Substitutions in a minibinder against a bacterial hydrolase

The target was a hydrolase from a Deltaproteobacteria bacterium.

Target sequence: MPSRLDRSRAALIVIDVQERLFPAMNEDSRERNLARLNALIAGARSLELPVIWTEQYPAGLGPTVGSVSDELDGLTPWPKTSFSCLGDAEIAQAVAATGRDQWLVAGMEAHICVLQTVHDLLQAQHDVHLIIDACWSRSPVDFQVGVERAVGMGAARSTTETALFELLGAAGGEAFKTISRRIR

Starting minibinder: MTVQEILDAAFEAMREARRSSRDRRELFDAAMDVVHRQDPSPEQMATARYLFYFLAEDLAEDEEQ

Computed backbone of the complex, before any changes:
Amino acid sequence: MPSRLDRSRAALIVIDVQERLFPAMNEDSRERNLARLNALIAGARSLELPVIWTEQYPAGLGPTVGSVSDELDGLTPWPKTSFSCLGDAEIAQAVAATGRDQWLVAGMEAHICVLQTVHDLLQAQHDVHLIIDACWSRSPVDFQVGVERAVGMGAARSTTETALFELLGAAGGEAFKTISRRIR
Amino acid sequence: MTVQEILDAAFEAMREARRSSRDRRELFDAAMDVVHRQDPSPEQMATARYLFYFLAEDLAEDEEQ
């Protein structure tokens, strides 16, 4: 059962938001969810959450979308060829090294790499919050199935604003200002 | 060969095929022929199929000559 997010327990994972994959995502939400993801990253970083960031086969699918990599300045993406992020030993080690057991999950595709990462995080006894307005799939049906499957496994369905305000707990300070500005 | 090396070789075969074909199936087959020769595990095969199905579509639609 998902529990309320606690900034001392939480971390963010951003999955495979890459230049050659992103243009194929469902066009109705593609840009809106990009703005949401960038707000989520900015908010998570202002709250000093660890952030892990992945790229699927970047030699073929290219680097992370420029606006997203800008928000992640100072961090380095983890490349993978597995669908689940935890299927890569170095990424699994990076996840363990955070010491965090609450995971905000965002990225693409909701029904493939995202879903399989959610599955593996839940199997590892993490509390998982799927940030659906910062996720994508090419097909609305696949997106819906990915989200429904993740929730059925025990992930909390959430949004950027929901997660960030849960982490804040109260108004005030630099984190509150940053988050309020980005969410507008 | 590592998974990375298999995928790299397959992608190179696809790019070579793209010089003379815009047919998504031909591009996909060129990549997967390389993958198949390496006797991949079922998981490696699934990953490769997803990647090259997408990359073949993307490359076939590329407007560059």

All structures and changes in binding described here came from prediction, not from experiment.

The first mutant, Y50F, was predicted to weaken binding. In the binder's third helix, Tyr50 lay against target Phe83 and Ile112 and formed a hydrogen bond with target Glu109. Phenylalanine kept the hydrophobic contacts but had no hydroxyl to offer the carboxylate, so the lost hydrogen bond was the likely cost. The starting design remained the parent sequence.

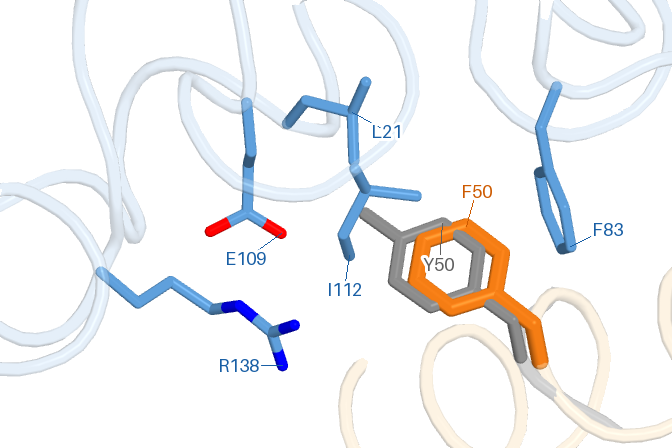
Y50F near target Phe83, Glu109 and Ile112, with the old side chain in gray, the new one in orange and target residues in blue. The close-ups each come from a single predicted structure, whose polar contacts are dashed; only those that persist from model to model count as bonds in the text.

Together, L7F, L51Y and L55E were predicted to impair binding severely. Binder Leu7, in the first helix, had touched target Tyr57 and Thr81, while in the third helix Leu51 met target Tyr57 and Leu61, and Leu55 covered target Gly60 and Leu61. The mutant could not be placed reliably on the target. Larger rings and a new charge may have disrupted this leucine patch, although their effects could not be separated.

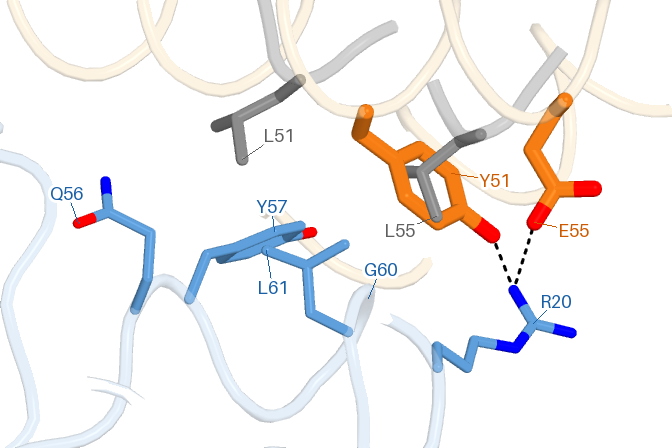
L51Y and L55E beside target Tyr57, Gly60 and Leu61.

A46F was predicted to weaken binding. Ala46, in the binder's third helix, only grazed target Phe83, and the new ring made fuller contact with it. The contacts did not explain why the mutant fared worse, and it was dropped.

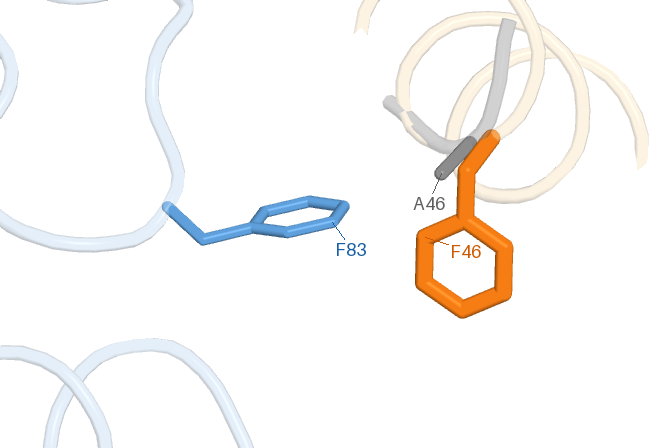
A46F next to target Phe83.

One residue along, T47I was predicted to strengthen binding. Binder Thr47 had made only glancing contact with target Gln56, Thr81 and Phe83, whereas isoleucine settled against Thr81 and Phe83. It kept the branched shape of threonine while reaching further, which probably filled the space better. This mutant became the parent sequence.

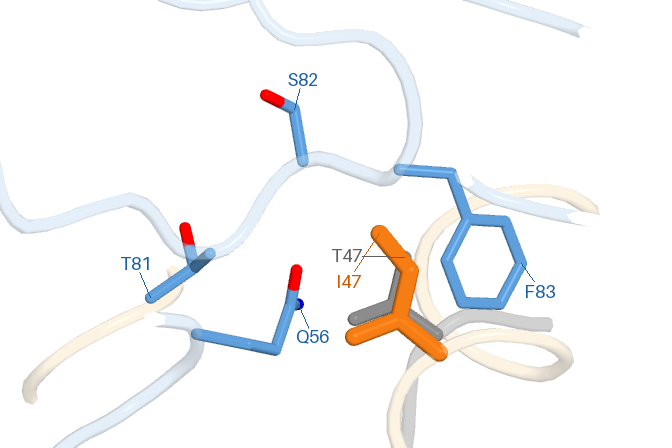
T47I among target Gln56, Thr81, Ser82 and Phe83.

The combination of D8V, I47Y and L55Y was predicted to weaken binding greatly. Asp8, in the binder's first helix, had hydrogen-bonded to target Tyr57 through both its backbone and its side chain, and valine could not supply the side-chain bond. The tyrosines also added bulk where binder Ile47 and Leu55 already rested on the target. With no dependable model of the complex, any of these could have been responsible.

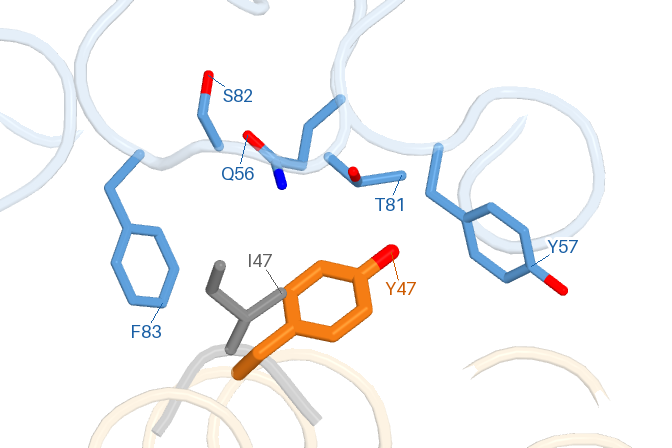
I47Y with target Tyr57, Thr81, Ser82 and Phe83.

On its own, L51F was predicted to impair binding sharply, and it left the binder's position uncertain. Binder Leu51 had nestled against Tyr57 and Leu61 of the target. Since phenylalanine is also hydrophobic, the trouble was probably the size and rigid, flat shape of its ring.

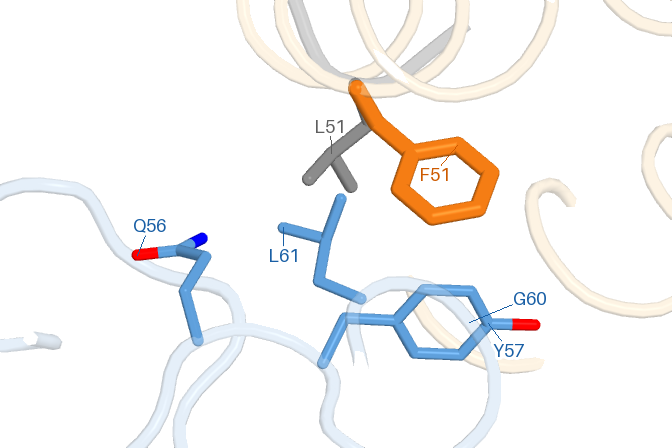
L51F beside target Gln56, Tyr57, Gly60 and Leu61.

A mutant carrying L7M, D8F and I47S was predicted to weaken binding substantially. It altered both of the binder residues that hydrogen-bonded to target Tyr57, and it shortened the side chain that had reached target Thr81 and Phe83. No trustworthy arrangement emerged, so the loss could not be traced to one substitution.

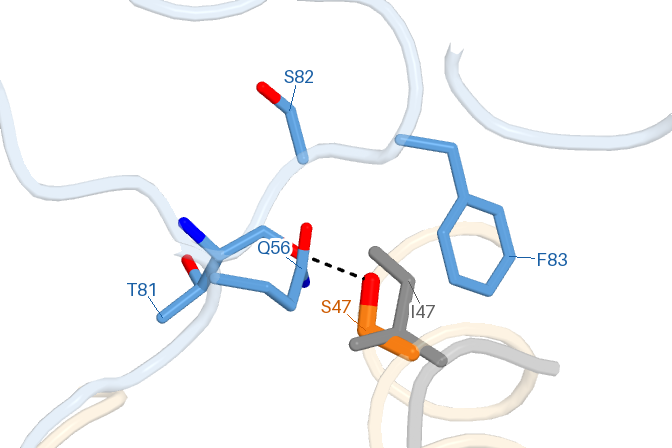
I47S near target Gln56, Thr81, Ser82 and Phe83.

For L51K, binding was predicted to weaken a great deal, and no convincing complex was obtained. Lysine would have brought a positive charge to where the binder's leucine met target Tyr57 and Leu61, with no evident acidic partner. Taken with L51F, this suggested that the site was selective about both polarity and shape.

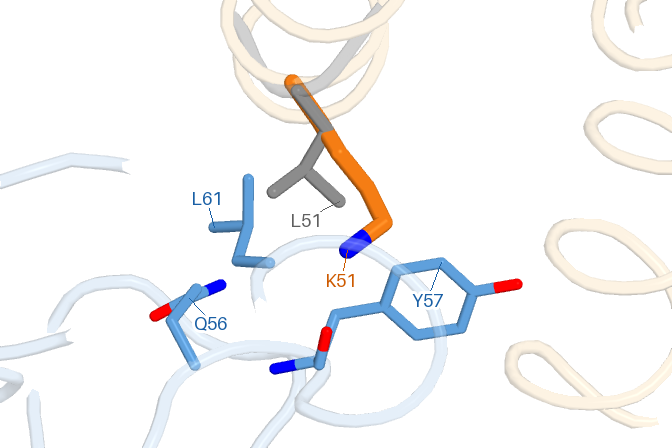
L51K laid onto the parent sequence's pose, with target Gln56, Tyr57 and Leu61.

I47E was predicted to leave binding about the same. Where binder Ile47 had leaned on target Thr81 and Phe83, glutamate lay along Ser82 and Phe83 and accepted a hydrogen bond from the Phe83 backbone. That bond may have offset the lost packing, which suggested that this target loop could be engaged by polar as well as nonpolar side chains. The parent sequence kept isoleucine.

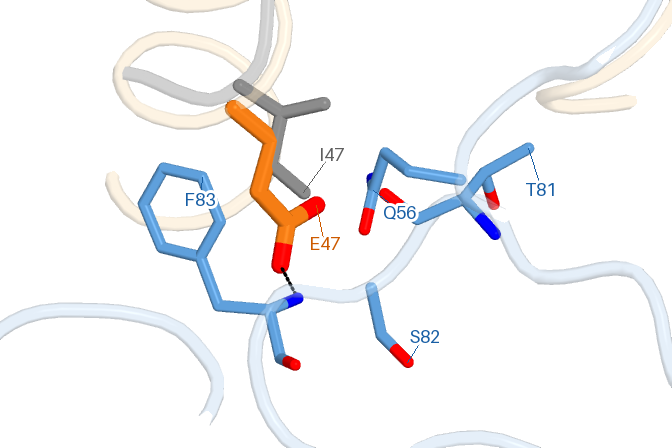
I47E alongside target Thr81, Ser82 and Phe83.

Combining L7M, D8E and D58I was predicted to impair binding heavily. Glutamate preserved the charge of binder Asp8 but changed its reach toward target Tyr57, and methionine made the neighboring position more flexible. In the third helix, isoleucine removed the acid with which binder Asp58 had formed a salt bridge to target Arg20. The binding geometry was too uncertain to show which change mattered.

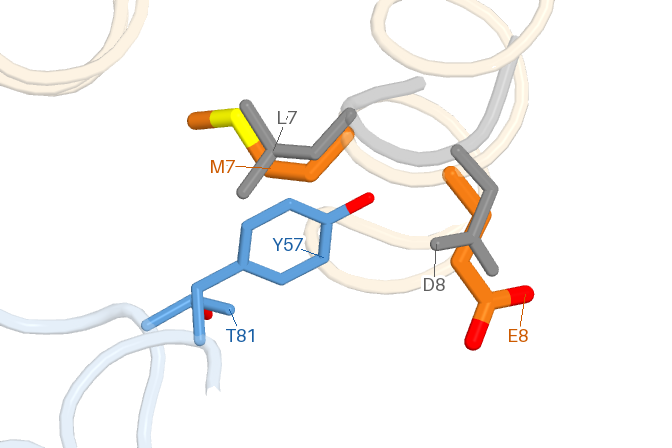
L7M and D8E near target Tyr57 and Thr81.

With Y53F, binding was predicted to be essentially unchanged. Tyr53, in the binder's third helix, only brushed target Arg138, and phenylalanine did likewise. Unlike the hydroxyl of binder Tyr50, this one had no hydrogen bond with the target to lose. The substitution was not retained.

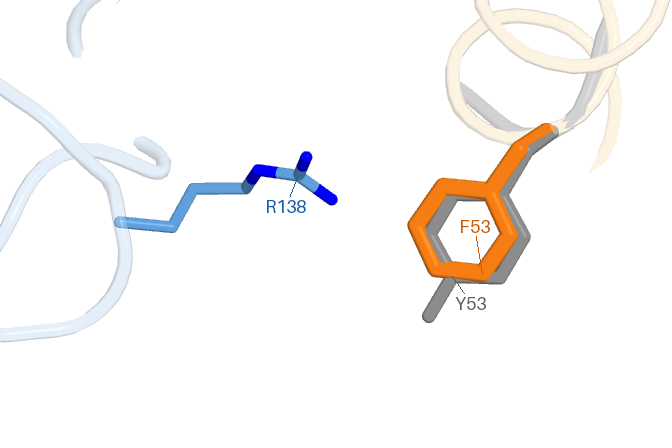
Y53F next to target Arg138.

The mutant with L7I, A46Y and D58Q was predicted to weaken binding markedly. Binder Ile7 still touched target Tyr57, but it lost the contact with target Thr81 and the backbone hydrogen bond to Tyr57. The backbone bond from binder Asp8 disappeared too, hinting that the first helix had shifted. Binder Tyr46 hardly reached target Phe83, and Gln58 gave up the salt bridge to target Arg20 without finding another steady partner. Several of these changes may have contributed.

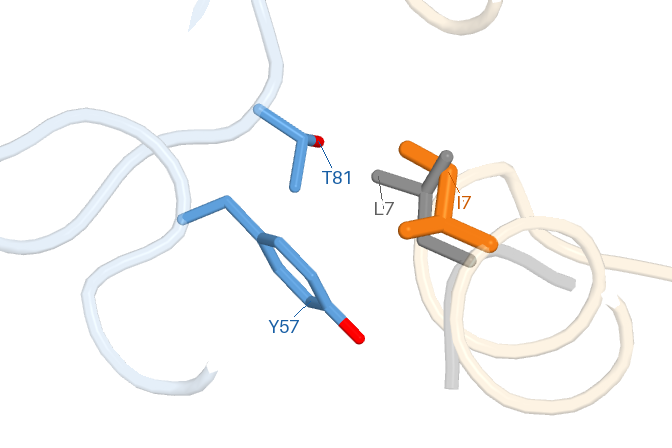
L7I beside target Tyr57 and Thr81.

Q4F, D8S and F11M, all in the first helix, were together predicted to impair binding strongly. Binder Phe4 lay against target Tyr57 as glutamine had, but Ser8 lost the aspartate's hydrogen bonds and scarcely touched that ring. Binder Met11 gave up the contact that phenylalanine had made with target Gly60 and only skimmed Tyr57. The helix seemed to have loosened its hold, though no single substitution could be blamed.

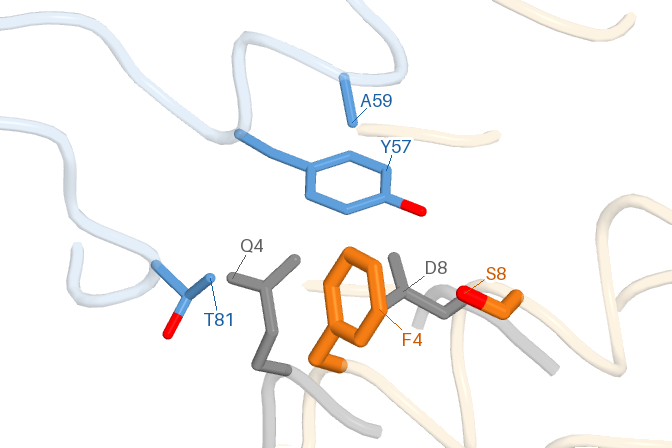
Q4F and D8S with target Tyr57, Ala59 and Thr81.

L51I was predicted to improve binding. The binder's isoleucine met the same target residues as leucine, Tyr57 and Leu61, so the contacts alone did not account for the gain. Moving the branch closer to the backbone may have given a closer fit without the bulk of phenylalanine or the charge of lysine. The substitution joined T47I in the parent sequence.

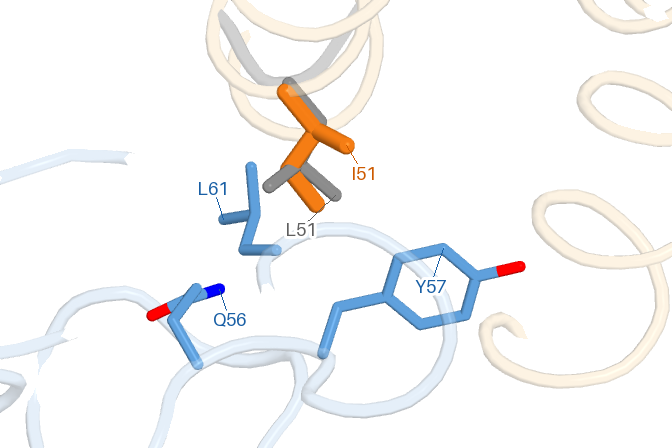
L51I among target Gln56, Tyr57 and Leu61.

Little change in binding was predicted for Q4E. Binder Gln4 rested on target Tyr57 and Thr81, and glutamate drew back to a marginal contact with both. This packing therefore seemed to contribute little, and glutamine stayed.

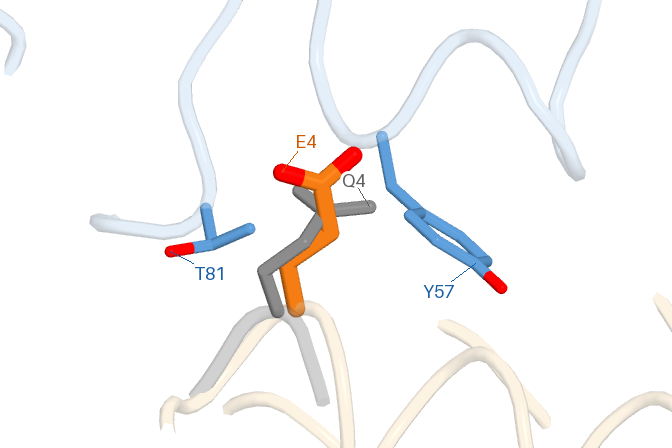
Q4E near target Tyr57 and Thr81.

Near the binder's amino terminus, V3F was predicted to strengthen binding. Both valine and phenylalanine sat against target Thr81. No new partner appeared, but the broader ring may have covered more of the threonine, and a position at the end of a helix plausibly had room for it. Phe3 was carried into the parent sequence.

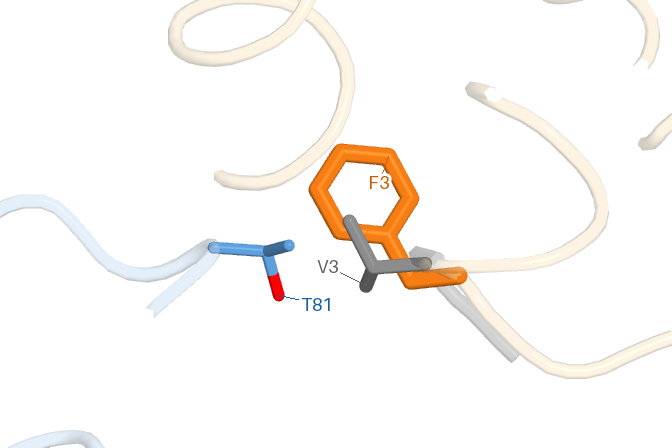
V3F against target Thr81.

When F3A, L7H and D8Q were introduced together, binding was predicted to weaken considerably. Binder Ala3 was nearly out of reach of target Thr81. His7 of the binder still lay on target Tyr57 and Thr81 but lacked the backbone hydrogen bond, and Gln8 lost the aspartate's bonds to Tyr57. Every mutant that changed binder position 7 or 8 had fared much worse, although each also carried other substitutions.

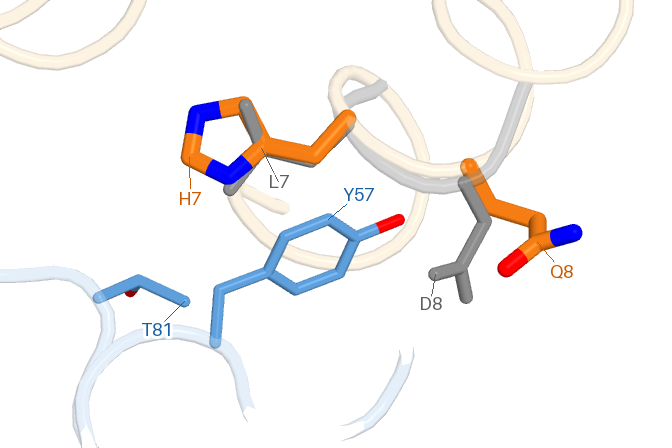
L7H and D8Q beside target Tyr57 and Thr81.

R15L, Y50W and D58A together were predicted to improve binding. Position 15, in the binder's first helix, had no lasting contact with the target as either arginine or leucine. Binder Trp50 kept the hydrogen bond to target Glu109, which its indole nitrogen could donate, and stayed against target Phe83 and Ile112 while extending to Leu21 and Gln56. Binder Ala58 still touched target Arg20, and the salt bridge it could no longer form passed to Asp62 in the binder's tail. Binder Ile51 also gained contact with target Gln56, and binder Tyr53 settled against target Arg138. The larger hydrogen-bonding ring was a plausible source of the gain, but no mutant isolated it, and all three substitutions were kept.

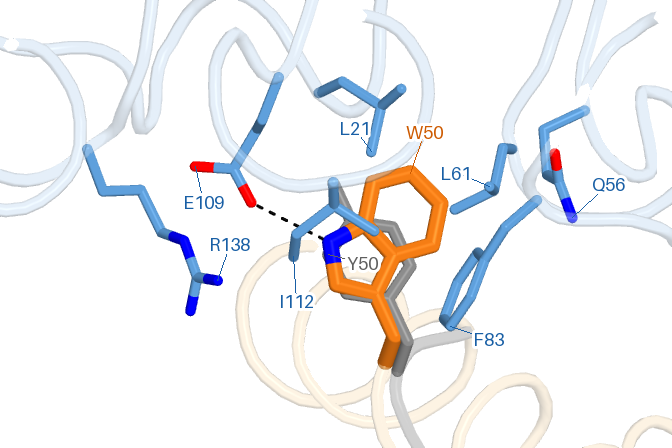
Y50W among target Leu21, Gln56, Phe83, Glu109 and Ile112.

That mutant was the best design of the run, carrying V3F, R15L, T47I, Y50W, L51I and D58A. Its interface was modelled with confidence, and it was predicted to bind far better than the starting design.

Final sequence: MTFQEILDAAFEAMLEARRSSRDRRELFDAAMDVVHRQDPSPEQMAIARWIFYFLAEALAEDEEQ

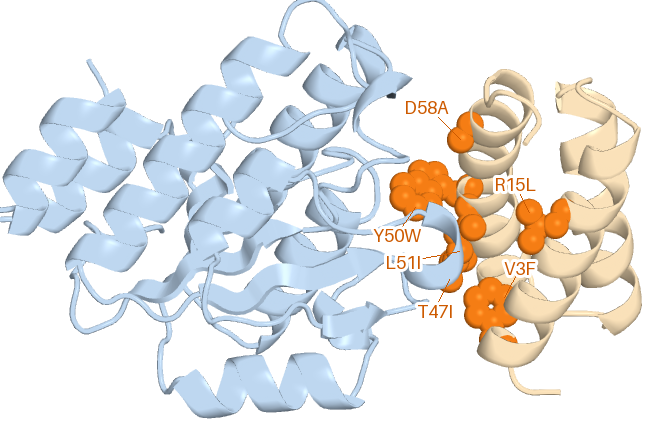
The whole final complex, with the target in pale blue, the binder in pale orange and the side chains that differ from the start as orange spheres.

Overall, the predictions favored closely fitted hydrophobic side chains supported by well-placed polar bonds. In the binder's first helix, that meant phenylalanine at position 3 over target Thr81, with Leu7 and Asp8 holding target Tyr57 and Phe11 covering target Gly60. The case for those last three rested only on their contacts and on combined substitutions.

In the third helix, the predictions favored a ring at position 50 that could both pack against target Phe83 and Ile112 and donate a hydrogen bond to Glu109, as tyrosine and tryptophan did. Position 51 did best with a compact aliphatic residue, particularly isoleucine, against target Tyr57 and Leu61. Position 47 suited isoleucine or glutamate, both long enough to engage the target loop around Phe83. Binder Phe54, never varied, ended against target Leu21, Ala24, Met25 and Arg138, while binder Leu55 covered target Gly60 and Leu61. Target Arg20 had an acidic partner in each successive parent sequence, supplied by either binder position 58 or 62.

The changes to avoid, by these predictions, were an aromatic ring or a positive charge at binder position 51, phenylalanine at position 46, loss of the hydrogen-bond donor at position 50, and combinations that disturbed the first helix's hold on target Tyr57.